Designing a minibinder for a bacterial F5/8 type C domain

The starting design is an 87-residue helical minibinder that rests its third and fourth helices against a site made mostly of loops on a bacterial F5/8 type C domain-containing protein.

Target sequence: MFIGTPQNMQVPRLEKPLGKPRPPFLAPAGTKNVALGKPVSGSDEEPIIGELEMITDGDKEAEEGSYVELGPFQQYVTIDLGAKHTIYALVFWHFHKQPRIYFDVIVQMADDADFTKNVRTLFNNDHDNSSGLGAGADLHYVETSEGKLIDARGVQARYVRLYSNGNNNNDLNHYIEVAVYGQPVK

Starting design: QNSLMEKFYEKLKEKVREYFPDEGVEKLEYIFENAKNLEELFKELMKFLKGLKEKYAKTEESKKEFKEFKKEVSKLISEFLEELRKQ

Backbone model:
Amino acid sequence: MFIGTPQNMQVPRLEKPLGKPRPPFLAPAGTKNVALGKPVSGSDEEPIIGELEMITDGDKEAEEGSYVELGPFQQYVTIDLGAKHTIYALVFWHFHKQPRIYFDVIVQMADDADFTKNVRTLFNNDHDNSSGLGAGADLHYVETSEGKLIDARGVQARYVRLYSNGNNNNDLNHYIEVAVYGQPVK
Amino acid sequence: QNSLMEKFYEKLKEKVREYFPDEGVEKLEYIFENAKNLEELFKELMKFLKGLKEKYAKTEESKKEFKEFKKEVSKLISEFLEELRKQ
């Protein structure tokens, strides 16, 4: 487990190491992981390792048999929260037992399963728009056991979609867990 | 480059035959012969794997065997992609 960036992981526009554990994220009382146990779909209907439902099963361990391996190149997963929620934060874990940087990480939220209504992009580090989803300006980051935290700023949505396009070690895509911290709308 | 692709195909075909002896090779052969690029190849391979799961992984025993088969496929995919990166 690393805090900060190892010297041999040099990519442009890389997040600077914090050098200490991430501070707590504060959210309103009653906020919980509303993705827990929720259905997951994706571009890869049969992951090479694991099953899509493991992405929301609450298991944050990076051991063999605890992560999902999707096919290579661009892949996405979609979480159906079941209803519209006010979302304050996302925390997601790709594979982090070894330091890795996943490329073209894009996080979107929408009101419908086809991502045509009220689509919001919360993170996008695809700097050259190879995804076709628009170029983004967010930094690359090294995976850690703390997960990647996104401040969702109270966006209301039902569907959460995450893209990636391989990593600095191989062309494959991985998830350990995705947590969505929010509460139902009314 | 074509040599790596053919080696990958032959190894994958061998594993399919080992785990699913009644499965014909025609669909796998079609996938490898007709994919326009690597992205399409892997998209079709993932669909093929889903098809095998639906067809063969019906009991607790066959689900366990399918899980072992996927582990072998994962190894073959990783080896192929690693060899491609060396090119």

The binder's L38, E39 and F42 gather around target F73, while F42 and L81 meet target P72. Binder M46 and I77 lie against target I48. The lysines K50, K53 and K70 form salt bridges with the target's E45 and E46, and binder S74 hydrogen-bonds to target E69. All structures and outcomes here are computed by a model, so real binding may differ. Every replacement is in the binder, and each round is compared with the running best, initially this design.

Round 1. What follows from L49->H, K50->N, K53->E and F66->M? Prediction: affinity falls sharply, and the model cannot place the binder with confidence. Binder K50 and K53 normally pair with target E45 and E46. Removing both positive charges and adding a negative one beside these acids is a likely cause, though the other replacements may contribute.

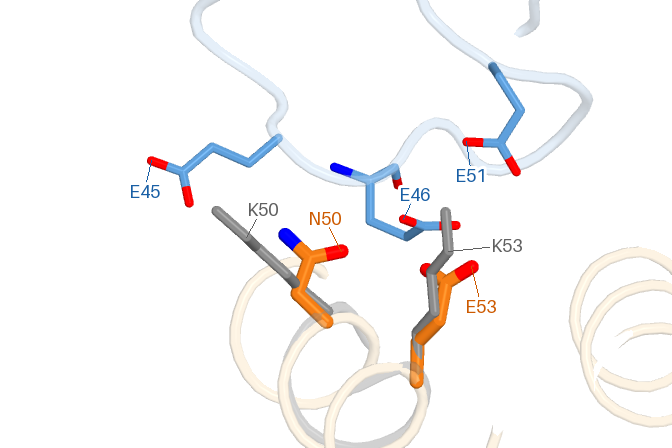
K50->N and K53->E, laid onto the earlier pose near target E45, E46 and E51, with old side chains gray, new ones orange and target residues blue. Dashes in these pictures mark polar contacts in a single prediction; the discussion ignores those that don't recur across predictions.

Round 2. How do L38->V, E39->L, M46->E and L81->V fare? Prediction: the variant scores far below the running best, with no reliable pose. The valines shorten side chains that reach target F73, P72 and L172. Where methionine meets target D44 and I48, glutamate plausibly brings charge repulsion.

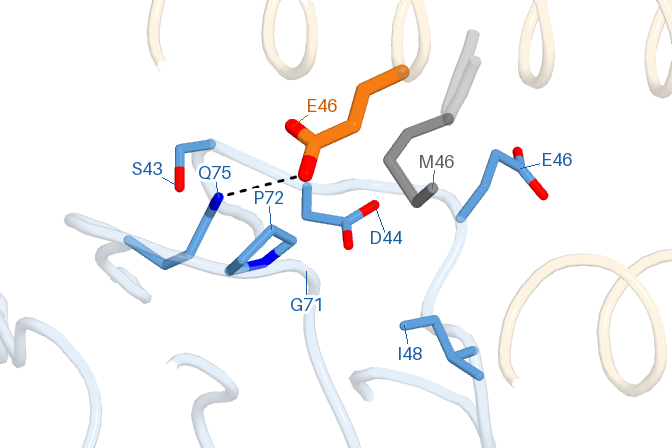
M46->E, with target residues including D44, E46 and I48.

Round 3. What do L49->F and L81->Q do? Prediction: binding is greatly diminished and the pose becomes uncertain. Binder L49 only grazes target E46, but L81 covers target P72 and L172, a nonpolar patch that glutamine may suit poorly.

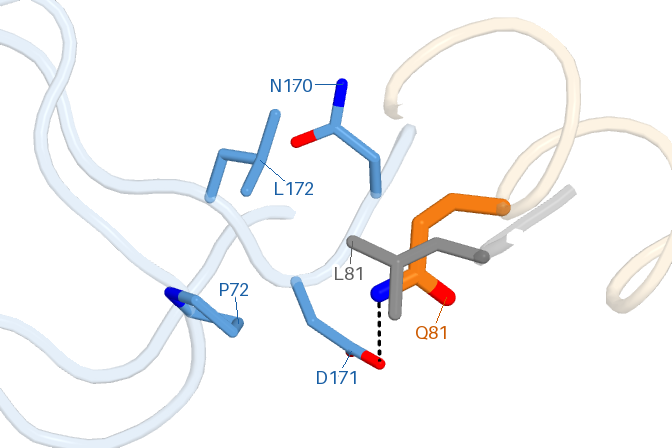
L81->Q beside target P72, D171 and L172.

Round 4. What comes of F20->Y, E39->V, M46->Q and L84->R? Prediction: affinity rises, and this becomes the running best. Binder Q46 gives up methionine's contact with target I48 but hydrogen-bonds to target D44, and R84 gains a salt bridge with target D171. V39 keeps the contact with target F73, while Y20 makes no lasting one. The new polar pairings suit an acidic surface, but no replacement can take sole credit.

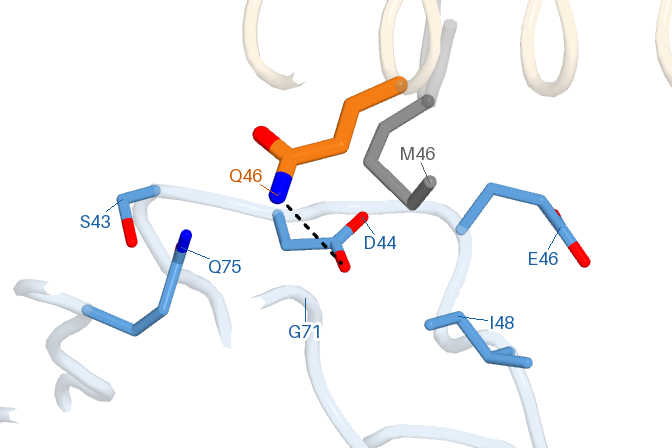
M46->Q among target S43, D44, I48 and Q75.

Round 5. How does the design respond to L49->I and R85->L? Prediction: the pair is deleterious. Binder I49 brushes target E46 much as leucine does. Position 85 trades a light touch on target N169, N170 and D171 for contact with target G4, and losing a positive charge near D171 may matter.

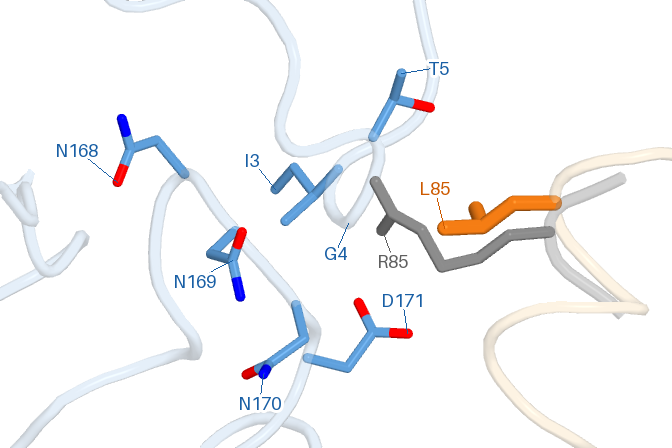
R85->L, with target G4 and N168 to D171.

Round 6. What about S3->E, Q46->L, G51->A and R85->Q? Prediction: this variant scores below the running best. Binder L46 lies against target D44 and G71 but cannot make glutamine's hydrogen bond, and Q85 stays near target D171 without a charge. Either could outweigh a new contact between binder S74 and target I48. Positions 3 and 51 have no steady target contact.

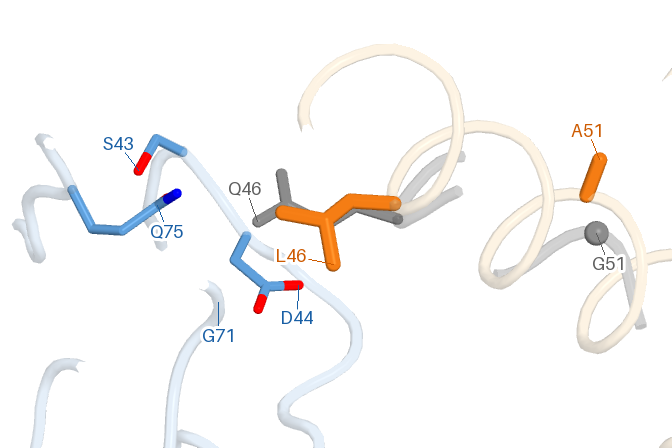
Q46->L and G51->A, with target S43, D44, G71 and Q75.

Round 7. What is the effect of F42->S and K70->L? Prediction: affinity drops steeply, leaving no dependable pose. Serine lacks the ring that covers target P72 and F73. Leucine can reproduce neither the lysine's salt bridge with target E46 nor its hydrogen bonds to the backbone of target P47 and G50. Both losses could be costly.

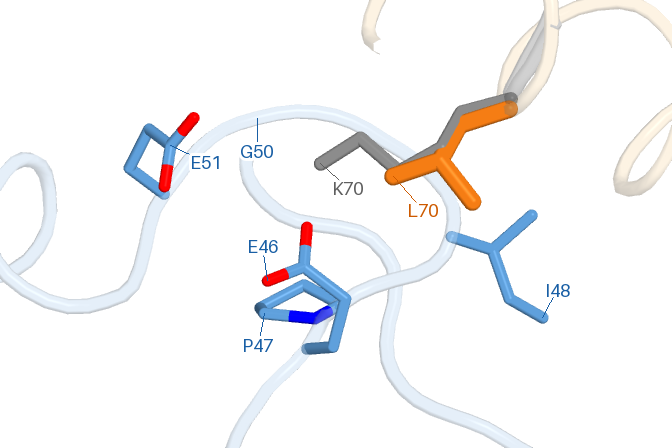
K70->L, laid onto the earlier pose near target E46, P47 and G50.

Round 8. Where do S74->H and R85->Y lead? Prediction: they diminish binding. Binder H74 keeps the hydrogen bond to target E69 and adds contact with target I48, whereas Y85 loses touch with the target. Position 85 again lacks its arginine, although histidine's bulk could also be responsible.

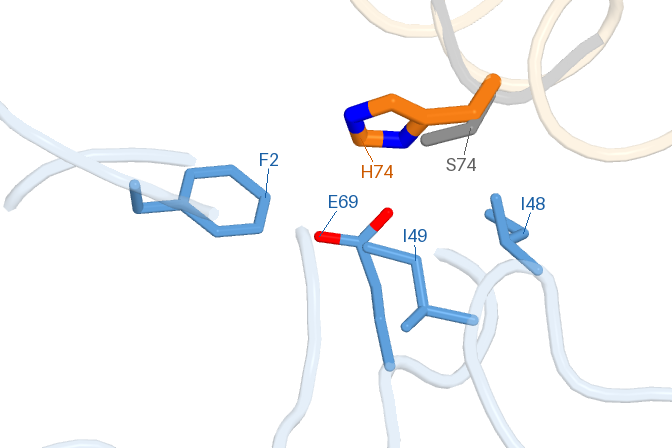
S74->H beside target I48, I49 and E69.

Round 9. What happens with Q46->S and S74->M? Prediction: the combination is strongly deleterious, and the binder's placement is unresolved. Serine may be too short to reach target D44 as glutamine does, and methionine lacks the hydroxyl that bonds to target E69.

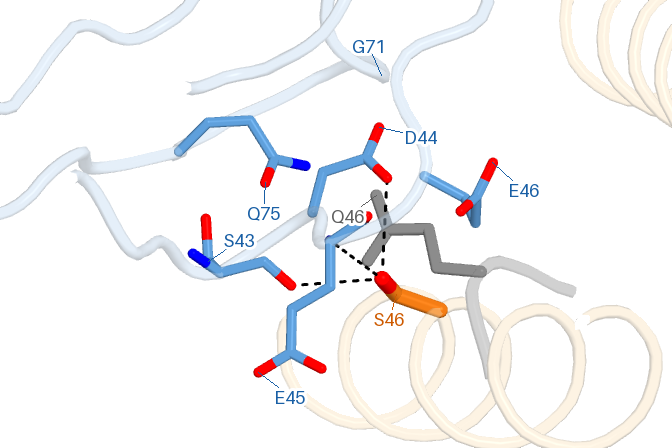
Q46->S, with target S43, D44 and Q75.

Round 10. How do F42->K and Q46->K compare with the running best? Prediction: they score far below it, in a different pose. Binder K42 forms a salt bridge with target E69, and K46 forms one with target D44 while touching target E46. Position 42 no longer covers target P72 and F73, which suggests that extra charge pairs cannot substitute for that nonpolar fit.

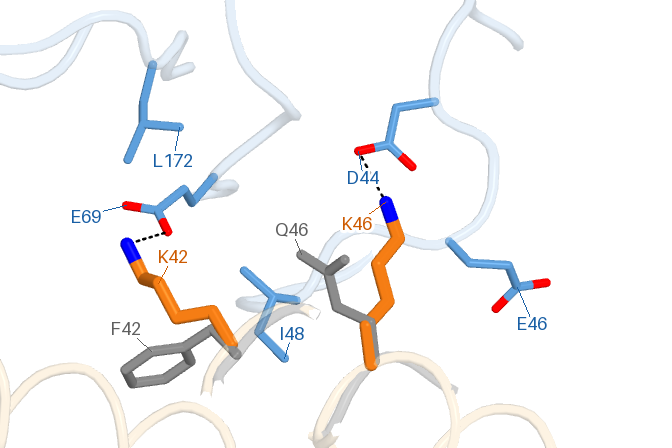
Q46->K and F42->K, with the old binder laid onto the new pose near target D44, E46 and E69.

Round 11. What do G24->E and E79->S bring? Prediction: they boost binding, and both are carried forward. Neither position has a steady target contact, so any effect is presumably indirect, perhaps because glutamate favors a helix more than glycine does. Binder Q46 shifts its hydrogen bonding from target D44 to target Q75 and the backbone of S43, and binder R85 gains a salt bridge with target D171.

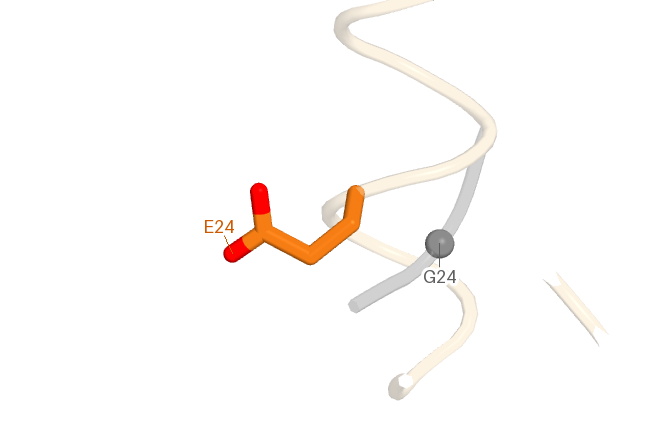
G24->E, with the old binder laid onto the new pose and no target residue close enough to be drawn.

Round 12. What results from L38->M and L81->K? Prediction: affinity falls and the pose shifts. Binder K81 leaves target P72 and L172 to pair with target E69, and binder K67 pairs with target E53. Q46 rearranges its hydrogen bonds, M38 and V39 lose target F73, and F42 loses target P72. Again, salt bridges seem poor compensation for nonpolar contact.

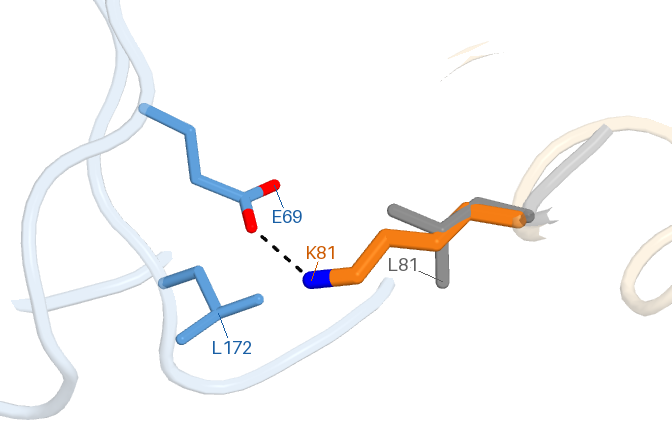
L81->K, with the old binder laid onto the new pose near target E69 and L172.

Round 13. How does the model treat V39->W, Q46->Y, F66->N and L81->W? Prediction: affinity falls a long way, with no trustworthy pose. Large rings may crowd the places where smaller side chains meet target F73, D44 and P72, and asparagine replaces a ring lying against target E46. Their separate effects are unknown.

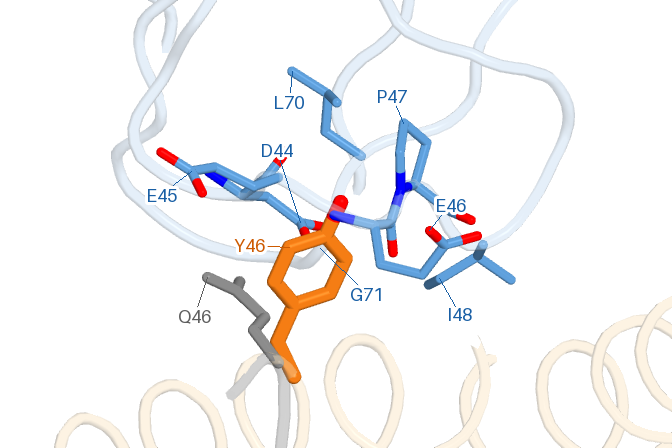
Q46->Y, laid onto the earlier pose near target D44, E46 and I48.

Round 14. What changes with L49->Q and F66->H? Prediction: the pair is highly deleterious. Binder Q49 still touches target E46 and H66 now hydrogen-bonds to it, so the contacts do not explain the result. Polar side chains here might weaken the packing between the binder's own helices.

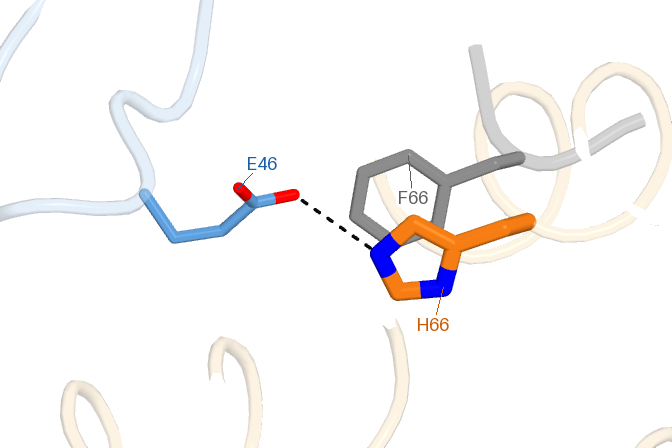
F66->H beside target E46.

Round 15. What is expected of K53->L and S74->G? Prediction: binding is diminished. Binder L53 stays against target E46 without the salt bridge, while G74 loses the hydrogen bond to target E69 and only skims target I48. Either lost polar contact could account for the decline.

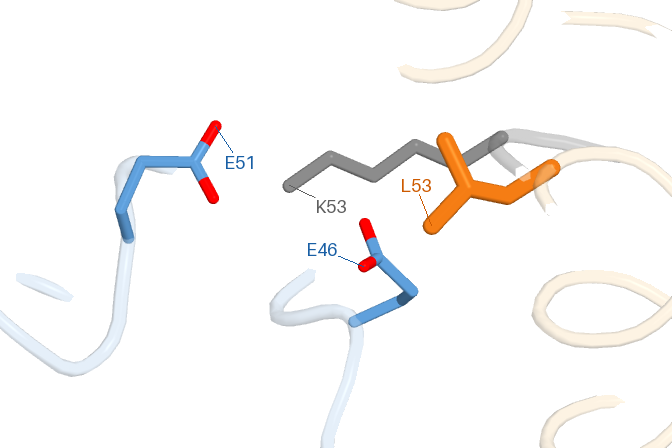
K53->L near target E46 and E51.

Round 16. How do S3->E, E18->K, F66->L and K71->Q turn out? Prediction: the set is beneficial and becomes the running best. Positions 3, 18 and 71 make no steady target contact. Binder L66 touches target E46 more lightly than phenylalanine does, and K70 loses its close packing with that residue while keeping the salt bridge. These contacts do not account for the gain.

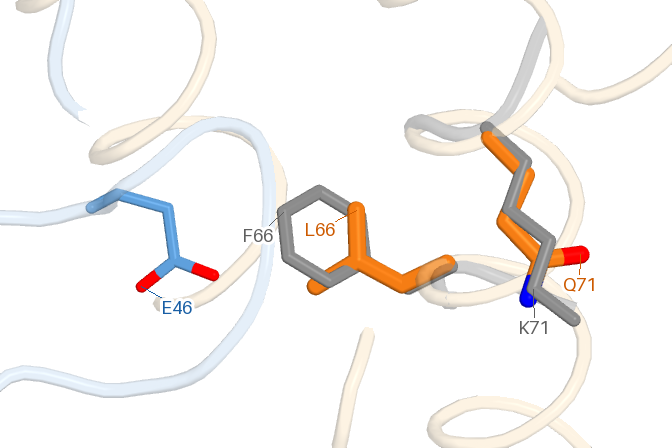
F66->L and K71->Q, with target E46.

Round 17. What follows from F42->Y, L49->A, K53->R and S74->E? Prediction: the variant scores far below the running best. Binder Y42, A49 and R53 retain their predecessors' contacts, and Q46 regains a hydrogen bond to target D44. Binder E74 touches target I48 and I49 but puts a negative charge beside target E69 in place of a hydrogen bond. That repulsion is a plausible cause, though not an isolated one.

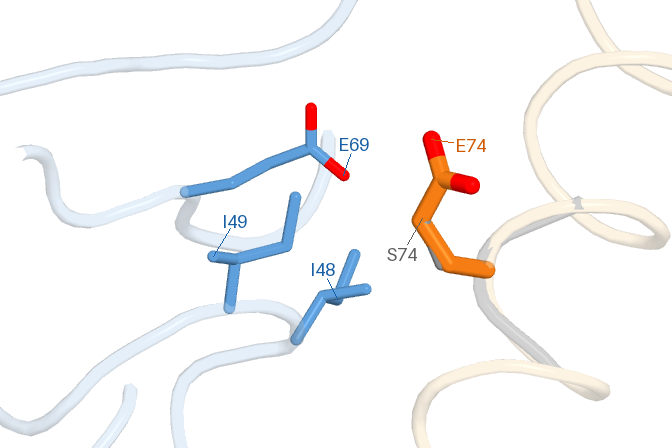
S74->E beside target I48, I49 and E69.

The overall best is the design from round 16, which also carries the replacements of rounds 4 and 11. Its predicted affinity is far above that of the starting design, and its interface is modelled with confidence.

Final design: QNELMEKFYEKLKEKVRKYYPDEEVEKLEYIFENAKNLVELFKELQKFLKGLKEKYAKTEESKKELKEFKQEVSKLISSFLEERRKQ

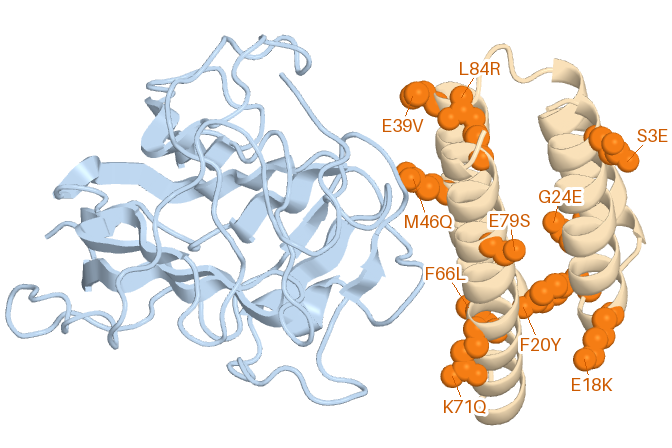
The whole final complex, with the target pale blue, the binder pale orange and side chains that differ from the start as orange spheres.

The predictions favor a binder that covers the target's nonpolar patch and answers the acids around it, although no round tests a replacement alone. Binder L38, V39 and F42 cover target F73, F42 and L81 meet target P72, L81 also reaches target L172, and I77 lies against target I48. Lysines at binder positions 50, 53 and 70 pair with target E45 and E46, with L49 alongside. Neutral hydrogen bonders are favored in two places: glutamine at 46 for target S43 and Q75, and serine at 74 for target E69. Arginines at 84 and 85 may help near target D171, though neither is a steady contact in the final model.

The predictions argue against acids at binder positions 46, 53 or 74, against polar side chains in place of F42, L49 or L81, and against bulky rings at 46 or 81. They give no support to adding salt bridges at the expense of contact with target P72 and F73.